# Antibody Fv design against ketosteroid isomerase

The binder covers a mostly helical surface of ketosteroid isomerase from Cyanobacteriota, where acidic side chains border a hydrophobic patch.

Target: MSKELIEQAVAGYFDNMVAMNPQGWVDNFAEDGIVYDPVGNPPSIAHETFQDFFGMLSSFFKNIEISKDSIFISANQAAVKWTMKVVAKNDKNASTEGISIFEINEAGKIQKVSAYWDDTALRSQLQGSKNS

Starting Fv: VH: QVQLVQSGAEVKKPGASVKVSCKASGYTSTYSHIHWVRQAPGQGLEWMGRIQLHRGYIKYAPRLQDRVTMTRDTSTSTVYMELSSLRSEDTAVYYCARFEIDDPKDYWGQGTTVTVSS VL: DVVMTQSPLSLPVTLGQPASISCKSSQSMFGFNAMSVVHWFQQRPGQSPRRLIYKNDERASGVPDRFSGSGSGTDFTLKISRVEAEDVGVYYCMQYGLGPPTFGQGTRLEIK

The two are predicted to dock like this:
């Protein structure tokens, strides 16, 4: 219910992803916290998979920047519109946008995050464009 | 400094079960996974599953999920792989291994030969 | 499951010459939701496997710089710039991240 706890959890999620900090990222999650990213893919348990997730991010990207364009909080949830800019290891750039819905538990931890975005659009830029 | 030491060779009849142990010493990470990989004689490597030592999260190879069970004992830093309803095709060397995506070091047990013969 | 197809399966090489092993995946290994990596393993005769290359192109600890990995998408390559006698063995690629990890069939490297 605390708006400040929700804002802290959301900030911790994005800021630690940008910082490439696996432990800092996963510390924002409940023990059984679930990630749908993007929605439509099989879910993962953050505490189980976070090391693999960040290892994969670092294998594809030199740099990730995320801006939180809009944040709307209601009850124990936050809806975040974001823009992500990446630089791949081959120096190609890409930009994409999406919406993520966060459910925060009574301890201020992320219980579920659902990311709505089109990852094929990002992949297309990294394969077909040098200066997007 | 990290070592993975496996239990000794096993000879089993078809239909039996086998339980192989893998003791981790010198382990430094609580979120690491121990993978099980097997190799039939003259054949390649086949991934069987993984178990996280600290929290016990498990993923099984779909092909084996009905016959394989992985467990752990955190007090002894030991993981176990049990394969049931053994067939002659399960004759293989069974390895435990650690090969995290972000760690430049990997660690493999010495292998455990399981022979299934009538 | 993602199928990893290695070629050649048998690779006789003259000592001191380069060697190249190809690994092709049945699905693209590129893209955010298909984030996966290719590892390369070496198995010397009578030994457990060891990892040579992780995360597509990073050398594992203690691996000589004559080994290199490259590739993206569906096509991955392990190169040995100068084959030495100790390089005899079987080499496996493995994808990690697209469903269950899967190995290639192996490439047996021998000295002619």

All structures and binding outcomes here are computed, not measured. Binder residues are marked heavy or light, and unmarked residues belong to the target. Numbering runs sequentially along each chain, not by an antibody scheme. Each design is built on and compared with the baseline, the best design so far, and only improvements carry forward.

## 1. Heavy I101N

Heavy I101N renders the binder far less potent in the prediction. The CDR-H3 isoleucine rests against D52, G55 and M56. The variant cannot be placed reliably, but polar asparagine probably suits this helix face poorly.

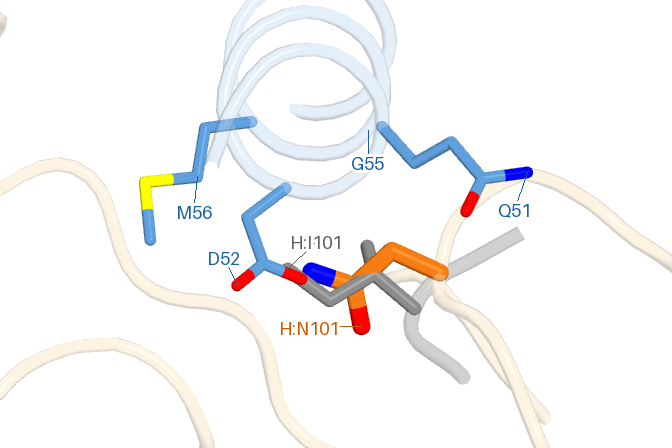
Heavy I101N, with the old side chain gray, the new one orange, and target Q51, D52, G55 and M56 blue. Here and below, any dashes link polar atoms that lie close in one sampled model; only those that persist from model to model count as bonds in the text.

## 2. Heavy Y31F

Heavy Y31F seems to hurt predicted binding. The CDR-H1 tyrosine lies against F50. Phenylalanine lacks only the hydroxyl, which suggests that group matters, though no dependable pose shows how.

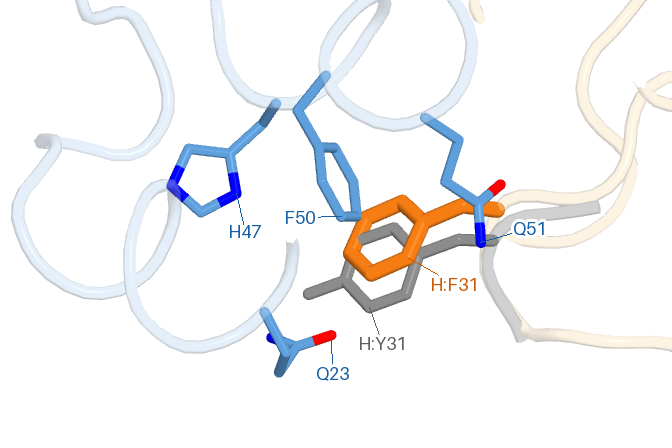
Heavy Y31F near target H47, F50 and Q51.

## 3. Heavy H33Y/Q52R

Variant heavy H33Y/Q52R gives a predicted affinity loss. Heavy H33 in CDR-H1 grazes E48, and heavy Q52 in CDR-H2 grazes H47 and E48. Larger residues may crowd this spot, but their placement is uncertain.

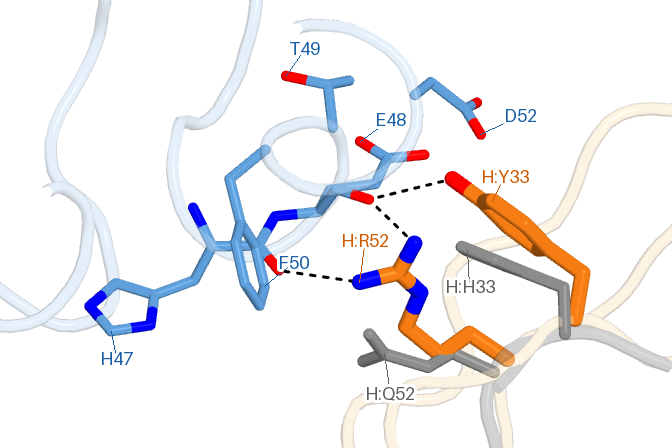
Heavy H33Y/Q52R near target H47, E48 and D52.

## 4. Light M35L/V37S

The light M35L/V37S substitutions sharply reduce predicted affinity. In CDR-L1, the methionine covers M56, L57 and F60, while the valine skims S59. With no trustworthy model of the variant, neither mutation can be singled out.

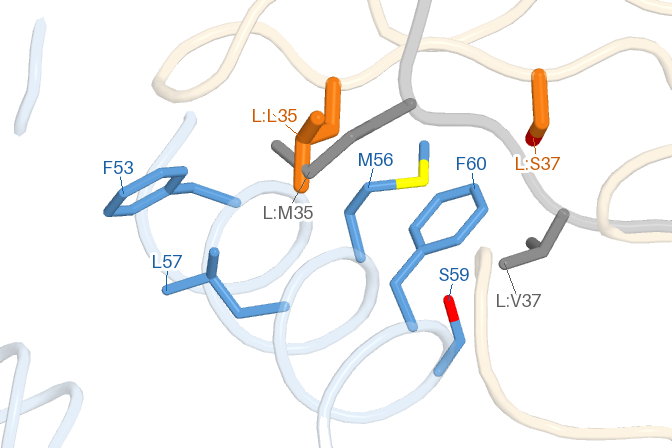
Light M35L/V37S near target M56, L57, S59 and F60.

## 5. Heavy Y31W/Y57R

Heavy Y31W/Y57R is predicted to render the binder much less potent. Heavy Y57 in CDR-H2 hydrogen-bonds to the E31 backbone and lies across I45, H47 and E48. Arginine may not replace that ring, and tryptophan may be too bulky beside F50. No convincing pose distinguishes these possibilities.

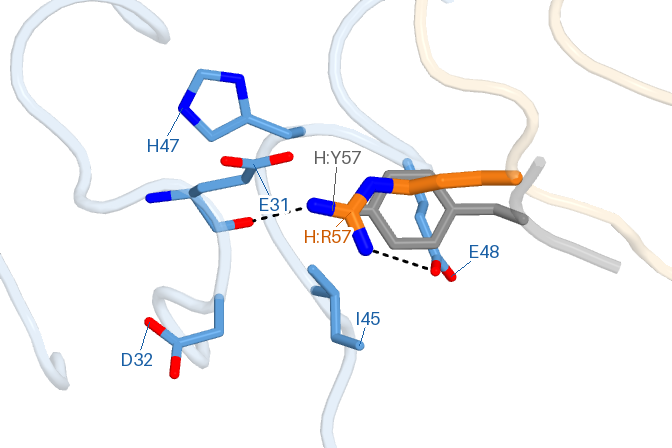
Heavy Y57R near target E31, I45, H47 and E48.

## 6. Heavy S29D/light M29L

Heavy S29D/light M29L seems to help predicted binding, and both mutations enter the baseline. The CDR-H1 serine has no stable contact, whereas aspartate just reaches Q51. Light position 29 brushes F60 with either side chain. Elsewhere, heavy R50 gains a salt bridge to E48, so the benefit may be indirect.

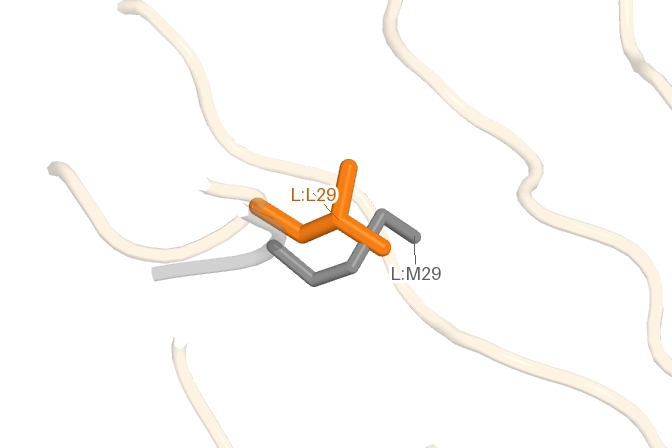
Light M29L, with no target residue close enough to draw.

## 7. Light F30E

Variant light F30E shows a predicted affinity loss. The CDR-L1 phenylalanine nestles against F60, R123, L126 and Q127, while glutamate only grazes that patch and misses L126. Heavy R55 also leaves H47, and heavy K59 loses its salt bridge to E48. Glutamate apparently gives up packing without finding a charge partner.

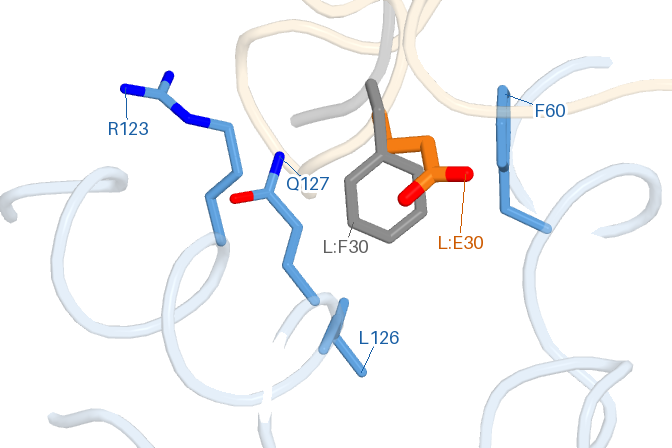
Light F30E near target F60, R123, L126 and Q127.

## 8. Heavy I101V/light M35L

The heavy I101V/light M35L substitutions are roughly neutral for predicted affinity and are not kept. Valine retains D52, G55 and M56, and leucine adds F53 to the methionine's contacts. Light Y96 picks up M56, while heavy K59 loses its bridge to E48. Similar hydrophobic residues seem tolerated, which casts suspicion on light V37S in design 4, although the backgrounds differ.

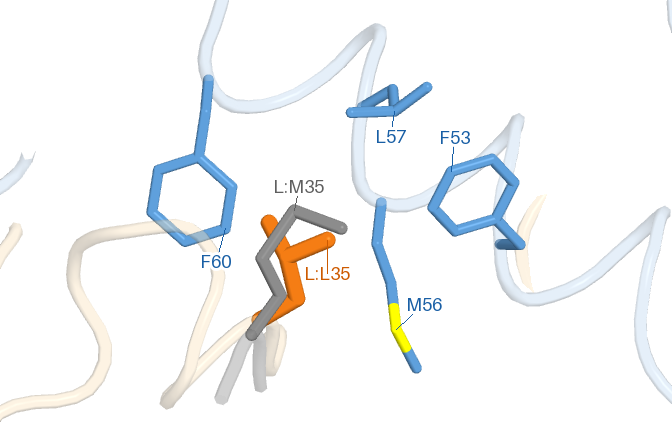
Light M35L near target F53, M56, L57 and F60.

## 9. Heavy E100R/light F30R/light Y96R

Heavy E100R/light F30R/light Y96R renders the modelled binder more potent and becomes the baseline. Heavy E100 in CDR-H3 holds a negative charge near D52, whereas its replacement rests on Q51. In CDR-L3, light R96 turns a hydrogen bond with D52 into a salt bridge. Light R30 trades the ring's packing for a salt bridge to D119.

Heavy D29 now hydrogen-bonds to Q51, light V37 meets F60, and light L98 meets D52. In exchange, heavy R50 loses its bridge to D52, heavy K59 its bridge to E48, and heavy R55 its contact with H47. Better charge matching plausibly explains the gain, but no single arginine can take the credit.

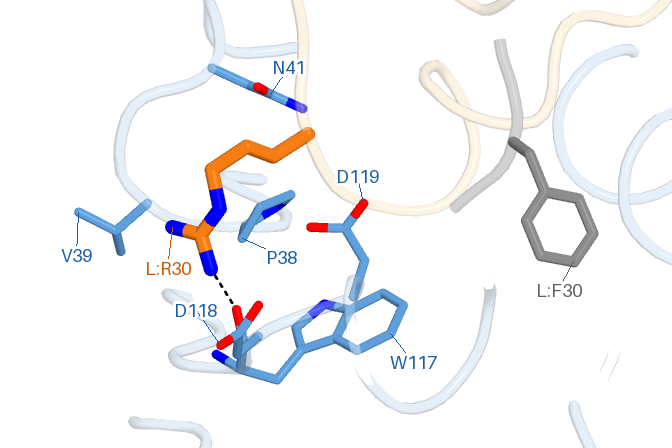
Light F30R near target P38, W117 and D119, with the old binder laid onto the new pose.

## 10. Heavy Y31M/light R96N

Heavy Y31M/light R96N seems to hurt predicted binding badly. It removes both the ring against F50 and the charge paired with D52. Either loss could matter, and the variant has no well-defined placement.

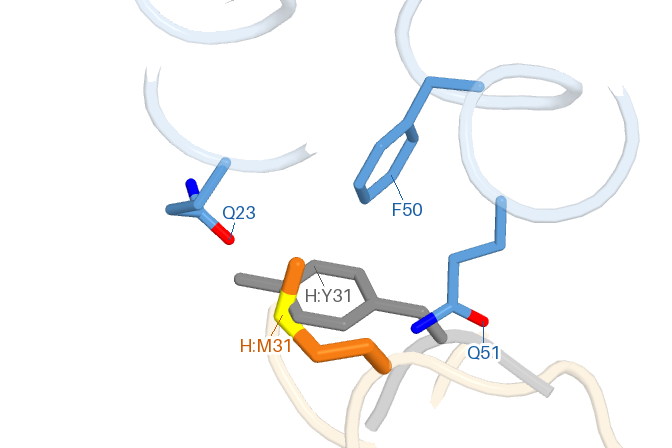
Heavy Y31M near target Q23, F50 and Q51.

## 11. Heavy D29G/light G31K

Variant heavy D29G/light G31K brings a large predicted affinity loss. In the baseline, heavy D29 hydrogen-bonds to Q51, and the light G31 backbone to D119. Glycine removes the side chain that reaches Q51, and lysine may distort CDR-L1 despite its suitable charge. The new contacts are unresolved.

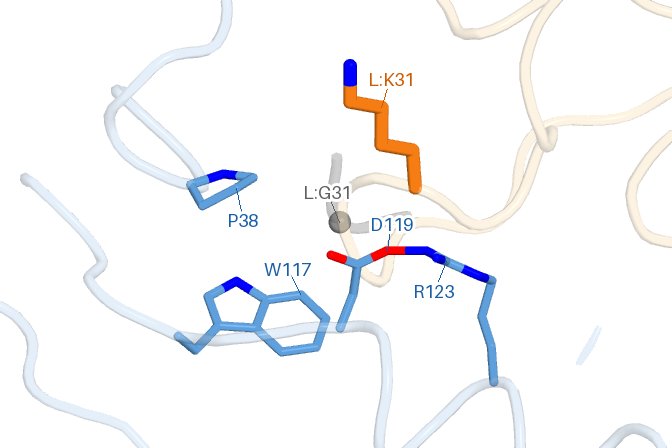
Light G31K near target W117, D119 and R123, with the variant laid onto the earlier pose.

## 12. Heavy D29L/light G97Y

The heavy D29L/light G97Y substitutions greatly reduce predicted affinity. Leucine's side chain cannot hydrogen-bond to Q51, and tyrosine may not fit where the CDR-L3 glycine skims D52 and M56. No reliable structure confirms either explanation.

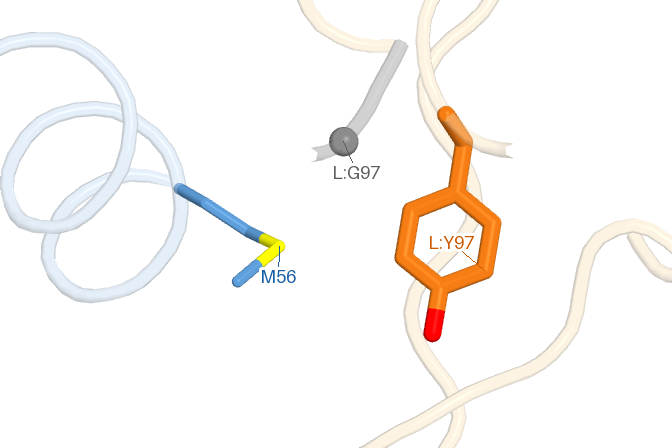
Light G97Y near target M56.

## 13. Heavy R55T/heavy Y57H/light S36K

Heavy R55T/heavy Y57H/light S36K is expected to render the binder far less potent. Threonine cannot keep the salt bridge to E31, histidine offers a smaller ring to I45, H47 and E48, and lysine adds charge where serine brushes F60. The pose is uncertain, and any of these could contribute.

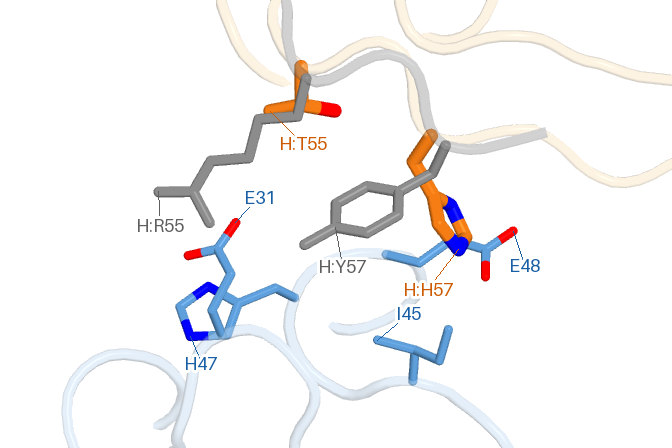
Heavy R55T/Y57H near target E31, I45, H47 and E48, with the variant laid onto the earlier pose.

## 14. Heavy I58T

Heavy I58T seems to help predicted binding and joins the baseline. The CDR-H2 isoleucine makes no consistent target contact, and threonine only grazes E48. The contacts do not explain the gain.

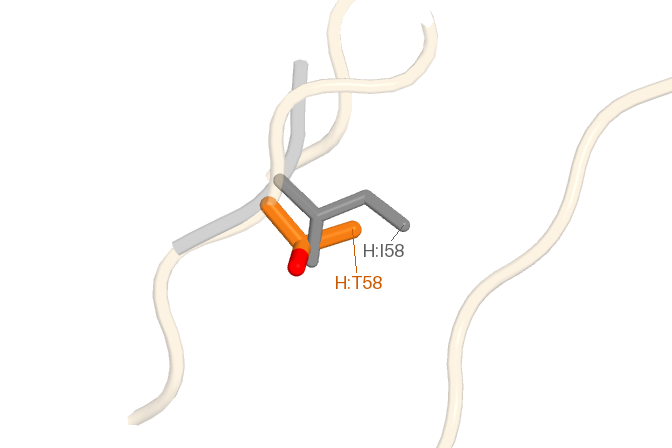
Heavy I58T, with no target residue near enough to show.

## 15. Light N33R

Variant light N33R yields a steep predicted affinity loss. The CDR-L1 asparagine brushes N41, while arginine reaches loosely toward D37, F53, W117 and D119 without forming a salt bridge. Heavy S32 gains a hydrogen bond to Q51, but light G31 loses its bond to D119, and light L98 leaves D52 and F53. Accommodating arginine in this background appears to disturb other contacts.

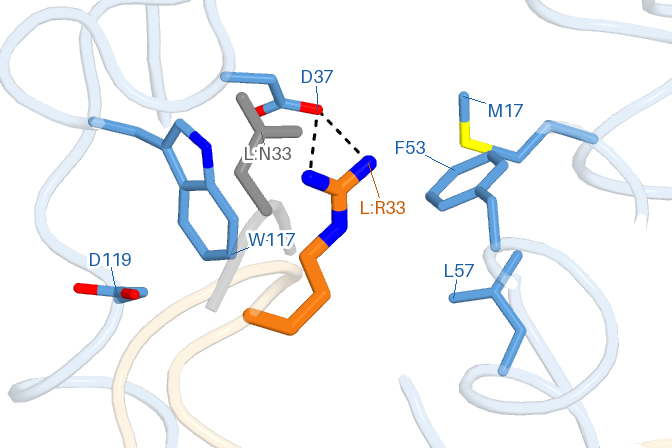
Light N33R near target D37, F53, W117 and D119, with the old binder laid onto the new pose.

## 16. Heavy I101V/light G31L/light N33R

The heavy I101V/light G31L/light N33R substitutions reduce predicted affinity. Valine contacts G55 and M56, where isoleucine meets D52 and G55. Leucine exchanges the backbone bond to D119 for packing against L122 and R123, and arginine settles on D37 and F53.

Light M35 gains L57, but light R30 now sits near the like-charged R123, heavy H33 loses its bond to the E48 backbone, and light L98 leaves D52 and F53. These costs probably outweigh the new packing.

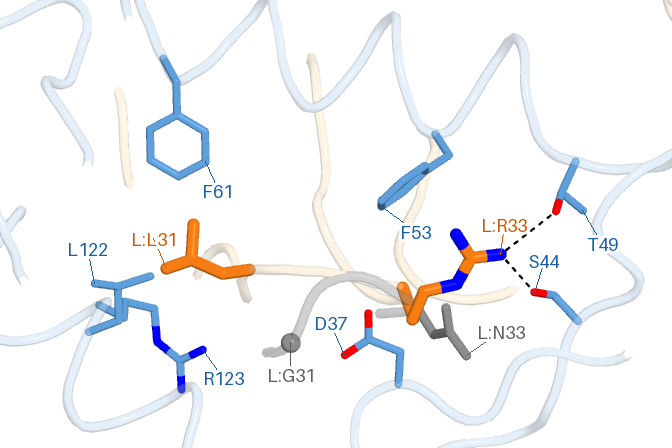
Light G31L/N33R near target D37, F53, L122 and R123.

## 17. Heavy I101V/light G31L

Heavy I101V/light G31L renders the binder far less potent in the model. Valine keeps D52 and G55. Leucine lies against F60, F61, L122 and R123, again without the D119 bond. Light N33 gains a hydrogen bond to S44 and light M35 meets L57, but heavy S32 loses its backbone bond to Q51, light V37 leaves F60, and light L98 leaves D52.

Since valine appears tolerated in design 8, light G31L is the likelier cause. The milder loss in design 16 suggests that the effect of light N33R depends on its neighbors.

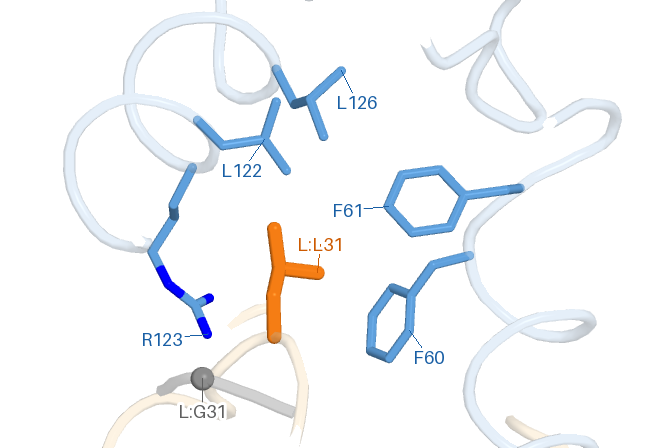
Light G31L near target F60, F61, L122 and R123, with the old binder laid onto the new pose.

## The resulting Fv

Design 14 is the best overall, carrying heavy S29D/I58T/E100R and light M29L/F30R/Y96R. Its predicted binding is far better than that of the starting Fv, and its interface is modelled with moderate confidence.

Final Fv: VH: QVQLVQSGAEVKKPGASVKVSCKASGYTDTYSHIHWVRQAPGQGLEWMGRIQLHRGYTKYAPRLQDRVTMTRDTSTSTVYMELSSLRSEDTAVYYCARFRIDDPKDYWGQGTTVTVSS VL: DVVMTQSPLSLPVTLGQPASISCKSSQSLRGFNAMSVVHWFQQRPGQSPRRLIYKNDERASGVPDRFSGSGSGTDFTLKISRVEAEDVGVYYCMQRGLGPPTFGQGTRLEIK

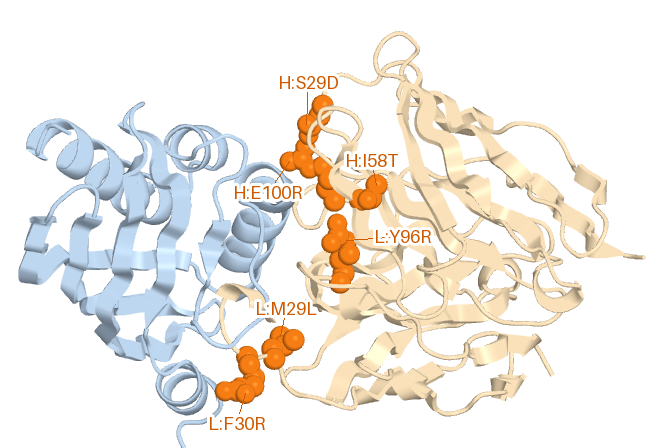
The final complex, with the target pale blue, the binder pale orange, and side chains that differ from the start as orange spheres.

## What this target wants

The predictions favor positive charge aimed at particular acids: heavy R50 at E48, heavy R55 at E31, light R96 at D52 and light R30 at D119. Light E58 makes the reverse pairing with K89. They also favor tyrosine at heavy 31 against F50, tyrosine at heavy 57 across I45, H47 and E48, and a hydrogen-bonding residue at heavy 29 for Q51. Much of this evidence comes from contacts or combined mutations. Threonine at heavy 58 is favored on its own, for unclear reasons.

The hydrophobic patch calls for nonpolar cover. Light F32 lies against F53, L57, F61, M84 and W117, supported by light M35, light V37, light L98 and a branched hydrophobic residue at heavy 101.

The predictions argue against asparagine at heavy 101, glutamate at light 30, arginine alone at light 33, and probably bulky replacements for light G31 or light G97. Extra charge or packing appears to be a poor trade when it displaces existing contacts, especially the backbone hydrogen bond from light G31 to D119.